Mutating a nanobody against ENPP4

The target is human ENPP4 (UniProt Q9Y6X5): LPPKLLLVSFDGFRADYLKNYEFPHLQNFIKEGVLVEHVKNVFITKTFPNHYSIVTGLYEESHGIVANSMYDAVTKKHFSDSNDKDPFWWNEAVPIWVTNQLQENRSSAAAMWPGTDVPIHDTISSYFMNYNSSVSFEERLNNITMWLNNSNPPVTFATLYWEEPDASGHKYGPEDKENMSRVLKKIDDLIGDLVQRLKMLGLWENLNVIITSDHGMTQCSQDRLINLDSCIDHSYYTLIDLSPVAAILPKINRTEVYNKLKNCSPHMNVYLKEDIPNRFYYQHNDRIQPIILVADEGWTIVLNESSQKLGDHGYDNSLPSMHPFLAAHGPAFHKGYKHSTINIVDIYPMMCHILGLKPHPNNGTFGHTKCLLVDQWCI

The starting nanobody, numbered sequentially rather than by an antibody scheme: EVQLVESGGGVVQPGRSLRLSCAASGFTVSSNWMGWVRQAPGKGLEWIGDIYSGGSRFYNPSLKSLVTISRDDSTNTLYLQMNSLRAEDTAIYYCATGKDYYSRAFDIWGKGTLVTVSS

Predicted complex (target, then binder):
Amino acid sequence: LPPKLLLVSFDGFRADYLKNYEFPHLQNFIKEGVLVEHVKNVFITKTFPNHYSIVTGLYEESHGIVANSMYDAVTKKHFSDSNDKDPFWWNEAVPIWVTNQLQENRSSAAAMWPGTDVPIHDTISSYFMNYNSSVSFEERLNNITMWLNNSNPPVTFATLYWEEPDASGHKYGPEDKENMSRVLKKIDDLIGDLVQRLKMLGLWENLNVIITSDHGMTQCSQDRLINLDSCIDHSYYTLIDLSPVAAILPKINRTEVYNKLKNCSPHMNVYLKEDIPNRFYYQHNDRIQPIILVADEGWTIVLNESSQKLGDHGYDNSLPSMHPFLAAHGPAFHKGYKHSTINIVDIYPMMCHILGLKPHPNNGTFGHTKCLLVDQWCI
Amino acid sequence: EVQLVESGGGVVQPGRSLRLSCAASGFTVSSNWMGWVRQAPGKGLEWIGDIYSGGSRFYNPSLKSLVTISRDDSTNTLYLQMNSLRAEDTAIYYCATGKDYYSRAFDIWGKGTLVTVSS
Repeated sequence: LPPKLLLVSFDGFRADYLKNYEFPHLQNFIKEGVLVEHVKNVFITKTFPNHYSIVTGLYEESHGIVANSMYDAVTKKHFSDSNDKDPFWWNEAVPIWVTNQLQENRSSAAAMWPGTDVPIHDTISSYFMNYNSSVSFEERLNNITMWLNNSNPPVTFATLYWEEPDASGHKYGPEDKENMSRVLKKIDDLIGDLVQRLKMLGLWENLNVIITSDHGMTQCSQDRLINLDSCIDHSYYTLIDLSPVAAILPKINRTEVYNKLKNCSPHMNVYLKEDIPNRFYYQHNDRIQPIILVADEGWTIVLNESSQKLGDHGYDNSLPSMHPFLAAHGPAFHKGYKHSTINIVDIYPMMCHILGLKPHPNNGTFGHTKCLLVDQWCI
Repeated sequence: EVQLVESGGGVVQPGRSLRLSCAASGFTVSSNWMGWVRQAPGKGLEWIGDIYSGGSRFYNPSLKSLVTISRDDSTNTLYLQMNSLRAEDTAIYYCATGKDYYSRAFDIWGKGTLVTVSS
């Protein structure tokens, strides 16, 4: 039988939620599989970039999805959550579901993973759902398990995306123990249902399952606002993205705009594109704007209005609060093994190995994930 | 001791709707996977659908548009809503659960409630 892999993301699942809340179903999943306690994600620590980094093994500058809001000056195209379907944005990389779909006698399936409802390099999975946040987890699970169980050619790679705990993390903040406990309990119940469904369909013993996330969440506050309008007039720039990484396209001389911003707040770093720290790997793409502003953790860049999320993400990827986790179970994985840290780009070459796919050139290091796999010697 | 008692059956006209109830005792309806099965006269058992402990629901594809499973934790009750009933829906309807969370089969059954769809 060909190897099969289901990749599941619960958006905004901060790594230390595992230590601070109870997850009987997820803990049982981990006990019989593997855990990576921290996944160092890519900068900026936003949803679209990090989901695409998982499936391409590339930093954002290389795969071209550099933020949740982007602008391309040559084509005059805009990208956003509500305007993400033009293949132009996605075609700078080849995600694993495309590589898998193109193999003889295999197909791919997708339930809402970012980018899976877009034809990329003229290829889309044989089975997919158009994105609609109103579609329940149970419907997503039913579709993905039906496709894994009953498709010809067989579905060997499948993705499943869920918007929580990210949505609730923004709404309540990660420090709201009462609300976050309720939200996370529901997620654990859904993980229990996922495992039960796979068992009921006879898929569990021969399916590899990865449960992971794109980023964490940090607490925000009305006491930690950076008012951009107090530093610079709107007329001097076009705002491409606002917080916590603002993307600034100057309308006047770039140096003049930089000078107006550089002392705006001690809680914000202002970078000319060429001065962005090398450790971010966030410089070499035309979609990265000439000036970016990077707020300190927990600070929010606003215009002249207060705007209130109680939690946010997108900050420096060295921050533990921005890191998700990874758990996995299946015939490719050890049982009861814990690993401290991998890079999010390492997930791609590991998945390619499990599926017997030739990885495209990427930034991941297969050696970082070898200890998770039964067919590899761990150092 | 685990017990399941169905109710709400009876005679109903074609095209109408009916809601069946399953009162559980000896366990919590949300603590395990539960479901509904029916048996028409002279026929074998036909699975209708399940609800898992986390609330996810799965249905027989042939019945999916006609039925809805729900539960009420406060009354410890499982429900089956049936719509647009037809003569072929005449059957004894059972609720059931497995012994544990990972069971593939129903081990514990109610006594059933008869639904007759007749003009």

No measurements back the structures or binding outcomes described here; all are computed predictions.

What does S103P/R104L do in the nanobody's CDR3 loop? It is predicted to weaken binding relative to the starting design, our first reference. Originally S103 grazes target Q196 and M200, and R104 rests against M200. The mutant has no reliable placement on the target, so contacts cannot explain the loss.

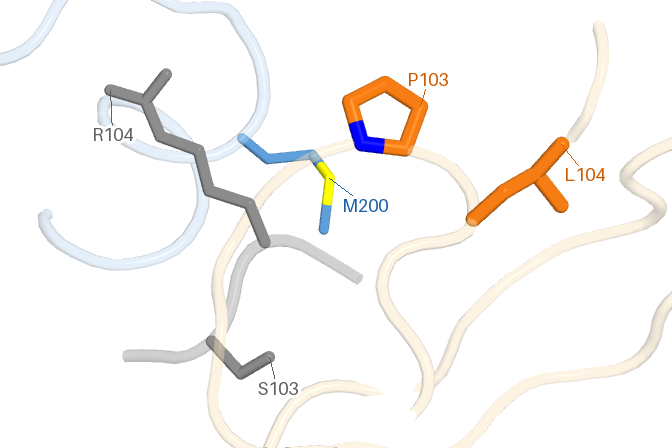
S103P/R104L near target M200, with the binders overlaid, old side chains gray, new ones orange and target residues blue. The close-ups each come from a single predicted structure, whose polar contacts are dashed; the description keeps to bonds found in a majority of the models.

What about R104L alone? Predicted affinity probably falls, and the reference stays. Leucine lies against target K199 as well as M200, but nanobody Y102 loses its hydrogen bond to target N28, which may outweigh the added nonpolar contact.

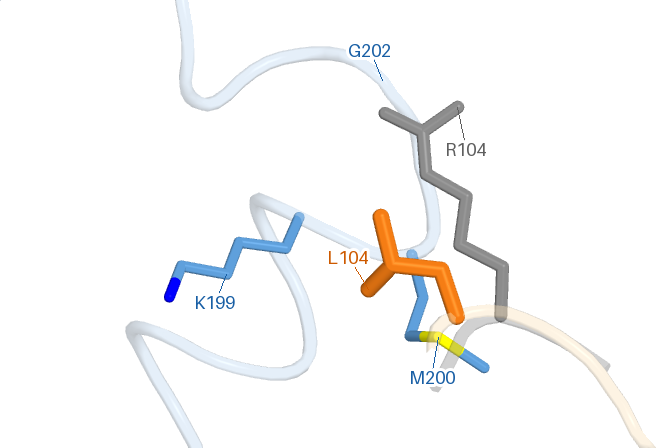
R104L beside target K199, M200 and G202.

How does R104L/A105Y fare? The modelled interface deteriorates sharply. Nanobody A105 has no lasting target contact in the reference, and the mutant finds no dependable binding position. Since R104L alone costs less, the bulky tyrosine seems to add harm in this setting.

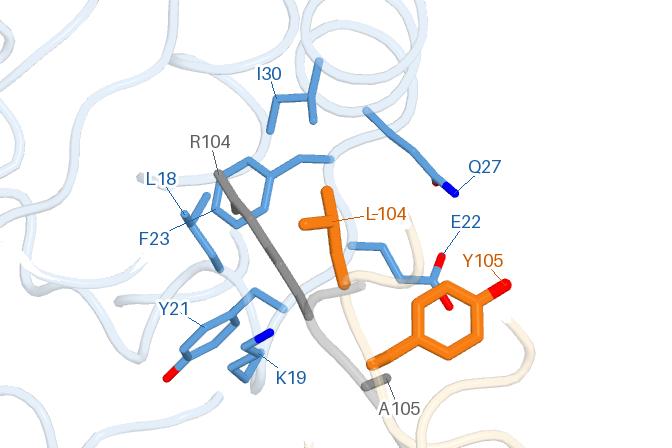
R104L/A105Y, binders overlaid, with target residues including Y21, E22 and F23.

Does K99E/R104I make a difference? Predicted binding hardly changes, so neither mutation is kept. Nanobody position 99 makes no stable contact with either charge, while isoleucine adds target K199 to arginine's contact with M200. Nanobody Y102 switches its hydrogen bond from target N28 to H25, and the R57 backbone gains one to target N142.

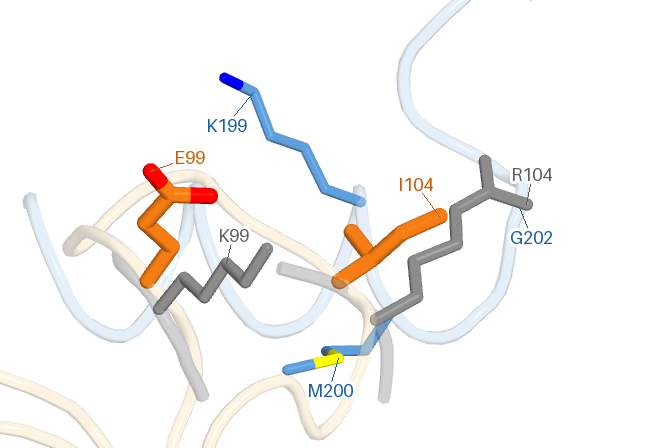
K99E/R104I with target K199, M200 and G202.

What follows from S53V/T97K/Y102D? This design is predicted to bind more tightly and becomes the reference. Nanobody Y102 hydrogen-bonds to target N28 and leans on K199; aspartate instead forms a salt bridge with that lysine. Charge pairing is a plausible cause, though it is not tested alone. Nanobody position 53 still only brushes target D193, position 97 stays out of contact, and Y101 loses a backbone hydrogen bond to target Q196.

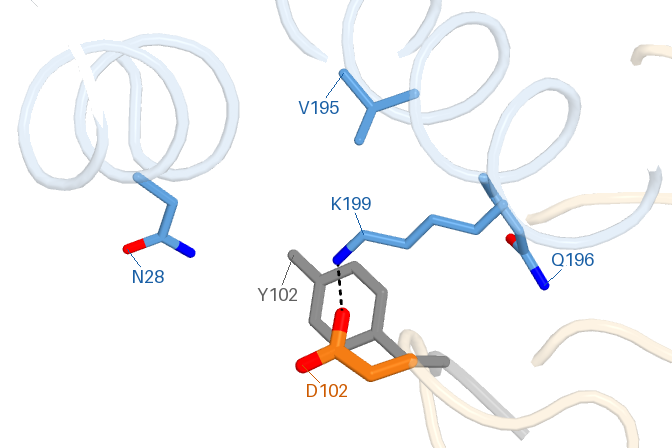
Y102D among target N28, V195, Q196 and K199.

What happens when W33E/V53H/G55N/F58T/R104I alters all three loops? Predicted affinity falls steeply, and no credible bound arrangement emerges. In the reference, nanobody W33 covers target Q196 and M200, F58 sits against target L141, N142 and R197, and the G55 backbone hydrogen-bonds to target D193. Removing two aromatic rings and a flexible glycine could undo that fit, but no single mutation can be blamed.

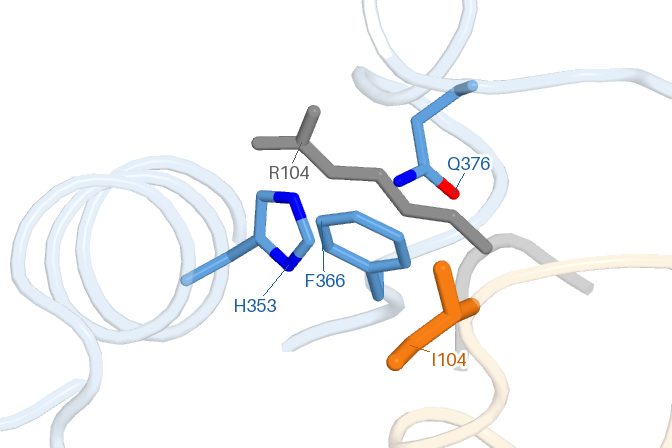
R104I, binders overlaid, with target H353, F366 and Q376.

Where does G35S/R104I/A105Y leave things? Predicted affinity holds about level, and the reference stands. Isoleucine keeps the contact with target M200 but cannot make arginine's hydrogen bond to the K199 backbone. Nanobody positions 35 and 105 stay off the interface, so tyrosine at 105 is evidently tolerable in some combinations.

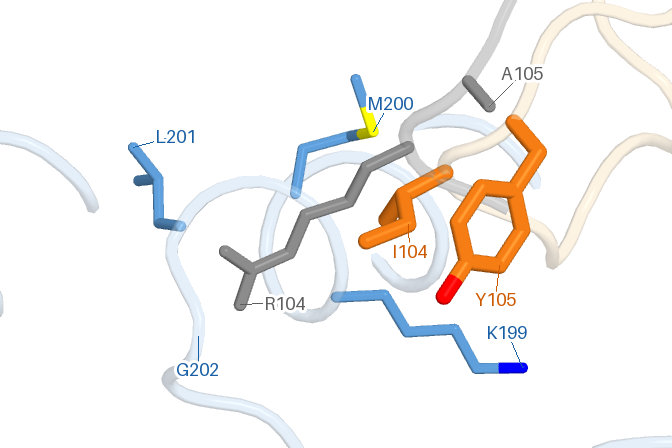
R104I/A105Y near target K199, M200, L201 and G202.

What is the effect of K97T/D102Y/R104L? It is predicted to impair binding severely. The mutations remove both the D102 salt bridge and the R104 hydrogen bond to target K199, and the nanobody cannot be placed with certainty. Yet the starting design manages without those bonds; this one differs from it only by S53V/R104L, again casting suspicion on leucine.

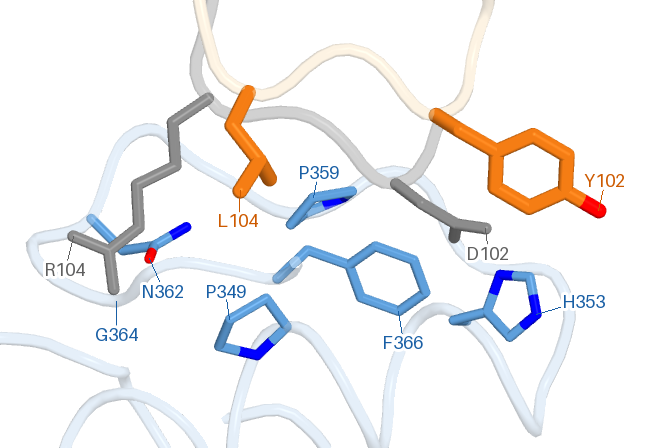
D102Y/R104L, binders overlaid, with target residues including H353, P359 and F366.

How does S31Y/G35S/V53Y/D102E/R104I compare? The modelled interface improves, making this the reference. Where valine only skims target D193, nanobody Y53 lies against target H25, D189 and G192 and hydrogen-bonds to D193 through its backbone. The larger ring may fill unused space, although the five mutations share the credit. Nanobody Y31 just reaches target K185, E102 lacks aspartate's salt bridge, and I104 stays on target M200.

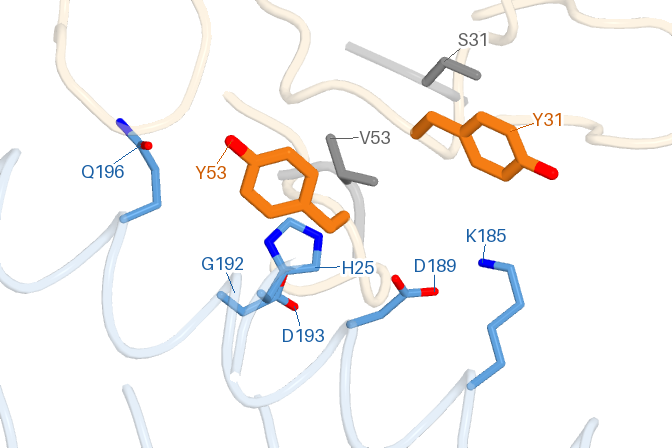
S31Y/V53Y with target residues including H25, K185, D189 and G192.

And Y31S/S103D? It is predicted to bind far more weakly, with no well-defined complex, and is dropped. The replaced residues make only glancing contacts, Y31 with target K185 and S103 with target Q196. Those explain little, though a carboxylate next to nanobody E102 might be unfavorable.

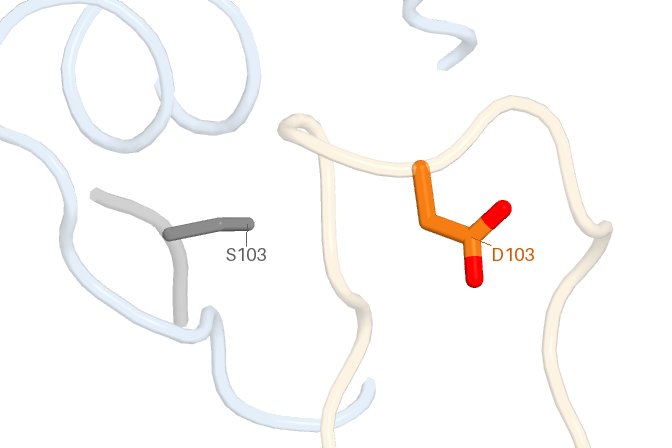
S103D, binders overlaid, with no target residue close enough to draw.

What comes of S30T/Y31S/K99A/E102S/I108Y? Predicted affinity rises, and all five mutations carry forward. Nanobody S102 only grazes target K199, as glutamate does, and the other new residues make no sustained contact. Nanobody Y53 gains a hydrogen bond to target Q196, suggesting an indirect benefit. Y31S is tolerated here, which points toward S103D as the previous design's problem.

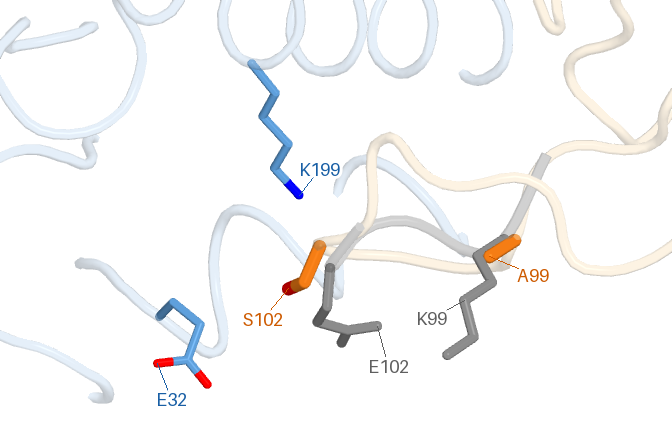
K99A/E102S with target E32 and K199.

Does T30S/S31D in CDR1 matter? Modelled binding is much the same, so the reference remains. Nanobody position 30 stays clear of the target, and D31 comes just within reach of target K185 without a salt bridge. Nanobody S102 gains hydrogen bonding to target K199, to no evident advantage.

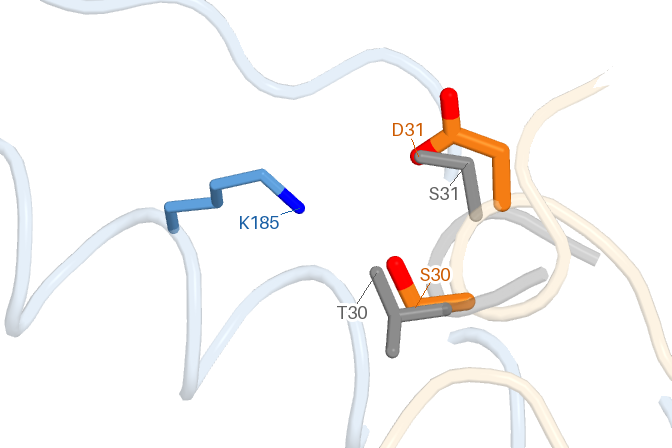
T30S/S31D near target K185.

What does S102Q/Y108H bring? It is predicted to strengthen binding slightly and becomes the reference. Serine brushes only target K199, whereas the longer glutamine also lightly touches N28, E32 and Q196. An amide may suit this polar patch, but its effect is not separated from that of nanobody position 108, which remains out of contact.

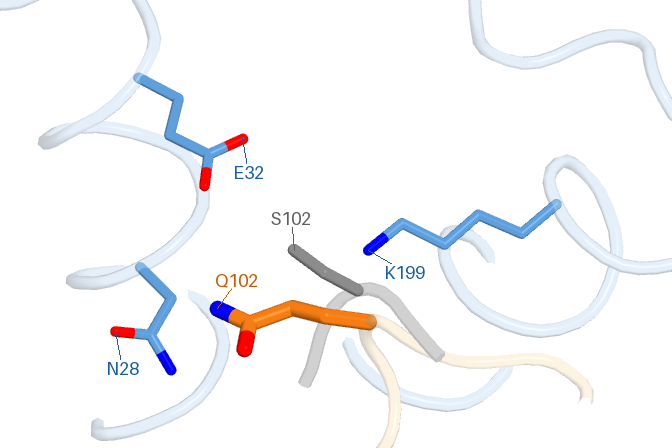
S102Q beside target N28, E32 and K199.

How does this reference respond to T30S/S31D/A99K? Predicted affinity barely moves, and the mutations are left behind. None of the three positions steadily engages the target before or after, although nanobody Y101 loses its packing against target H25.

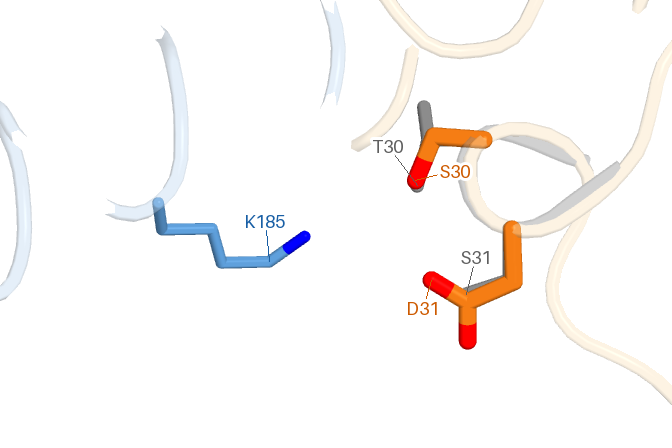
T30S/S31D with target K185.

What if Y101M replaces a CDR3 ring with a flexible chain? Binding is predicted to stay about equal, and the reference keeps tyrosine. Methionine retains the contact with target H25 but not N28, while nanobody Q102 gains packing against target V195 and a backbone hydrogen bond to K199. These shifts may offset each other.

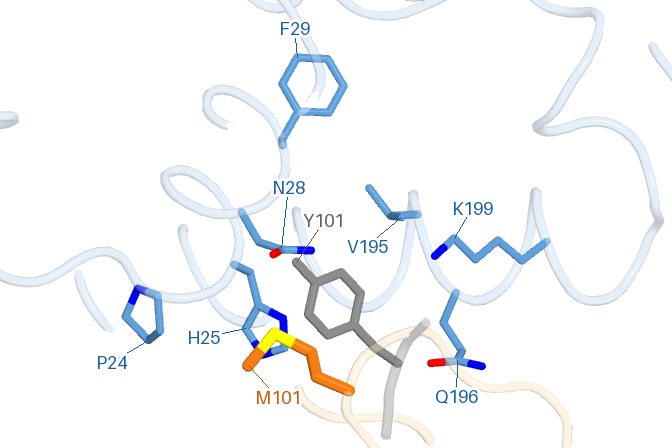
Y101M among target residues including H25, N28, V195 and K199.

The best design overall is the reference reached with S102Q/Y108H: EVQLVESGGGVVQPGRSLRLSCAASGFTVTSNWMSWVRQAPGKGLEWIGDIYYGGSRFYNPSLKSLVTISRDDSTNTLYLQMNSLRAEDTAIYYCAKGADYQSIAFDHWGKGTLVTVSS

It carries S30T/G35S/S53Y/T97K/K99A/Y102Q/R104I/I108H and is predicted to bind far more tightly than the start, though its modelled interface is only moderately certain.

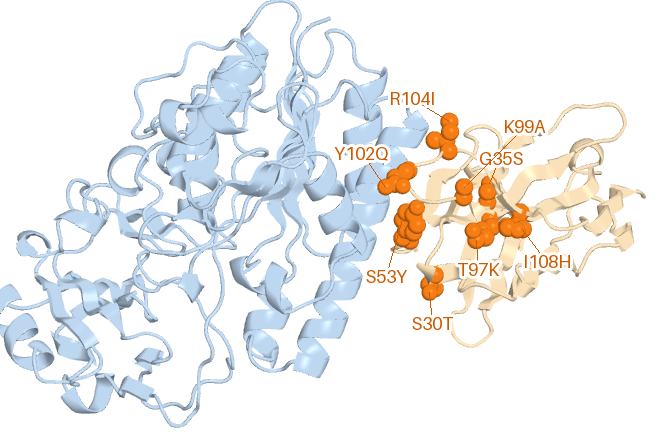
The final complex, with the target pale blue, the nanobody pale orange and side chains that differ from the start as orange spheres.

What, then, does this target want? The predictions favor a CDR2 built around target D193, with the nanobody's small G54, G55 and S56 supplying hydrogen bonds and R57 pairing with target E138. Aromatic nanobody residues cover the surrounding helices: W33 on Q196 and M200, Y52 on D193, Q196 and R197, Y53 on H25, G192 and Q196, and F58 on L141, N142 and R197.

In CDR3, they accept tyrosine or methionine at 101 against target H25, a polar residue such as glutamine at 102, serine at 103 by target Q196, and isoleucine at 104 against target K199 and M200. A salt bridge to K199 appears optional. They disfavor leucine at 104 and the combinations that put proline or aspartate at 103 or replace W33, G55 and F58 together.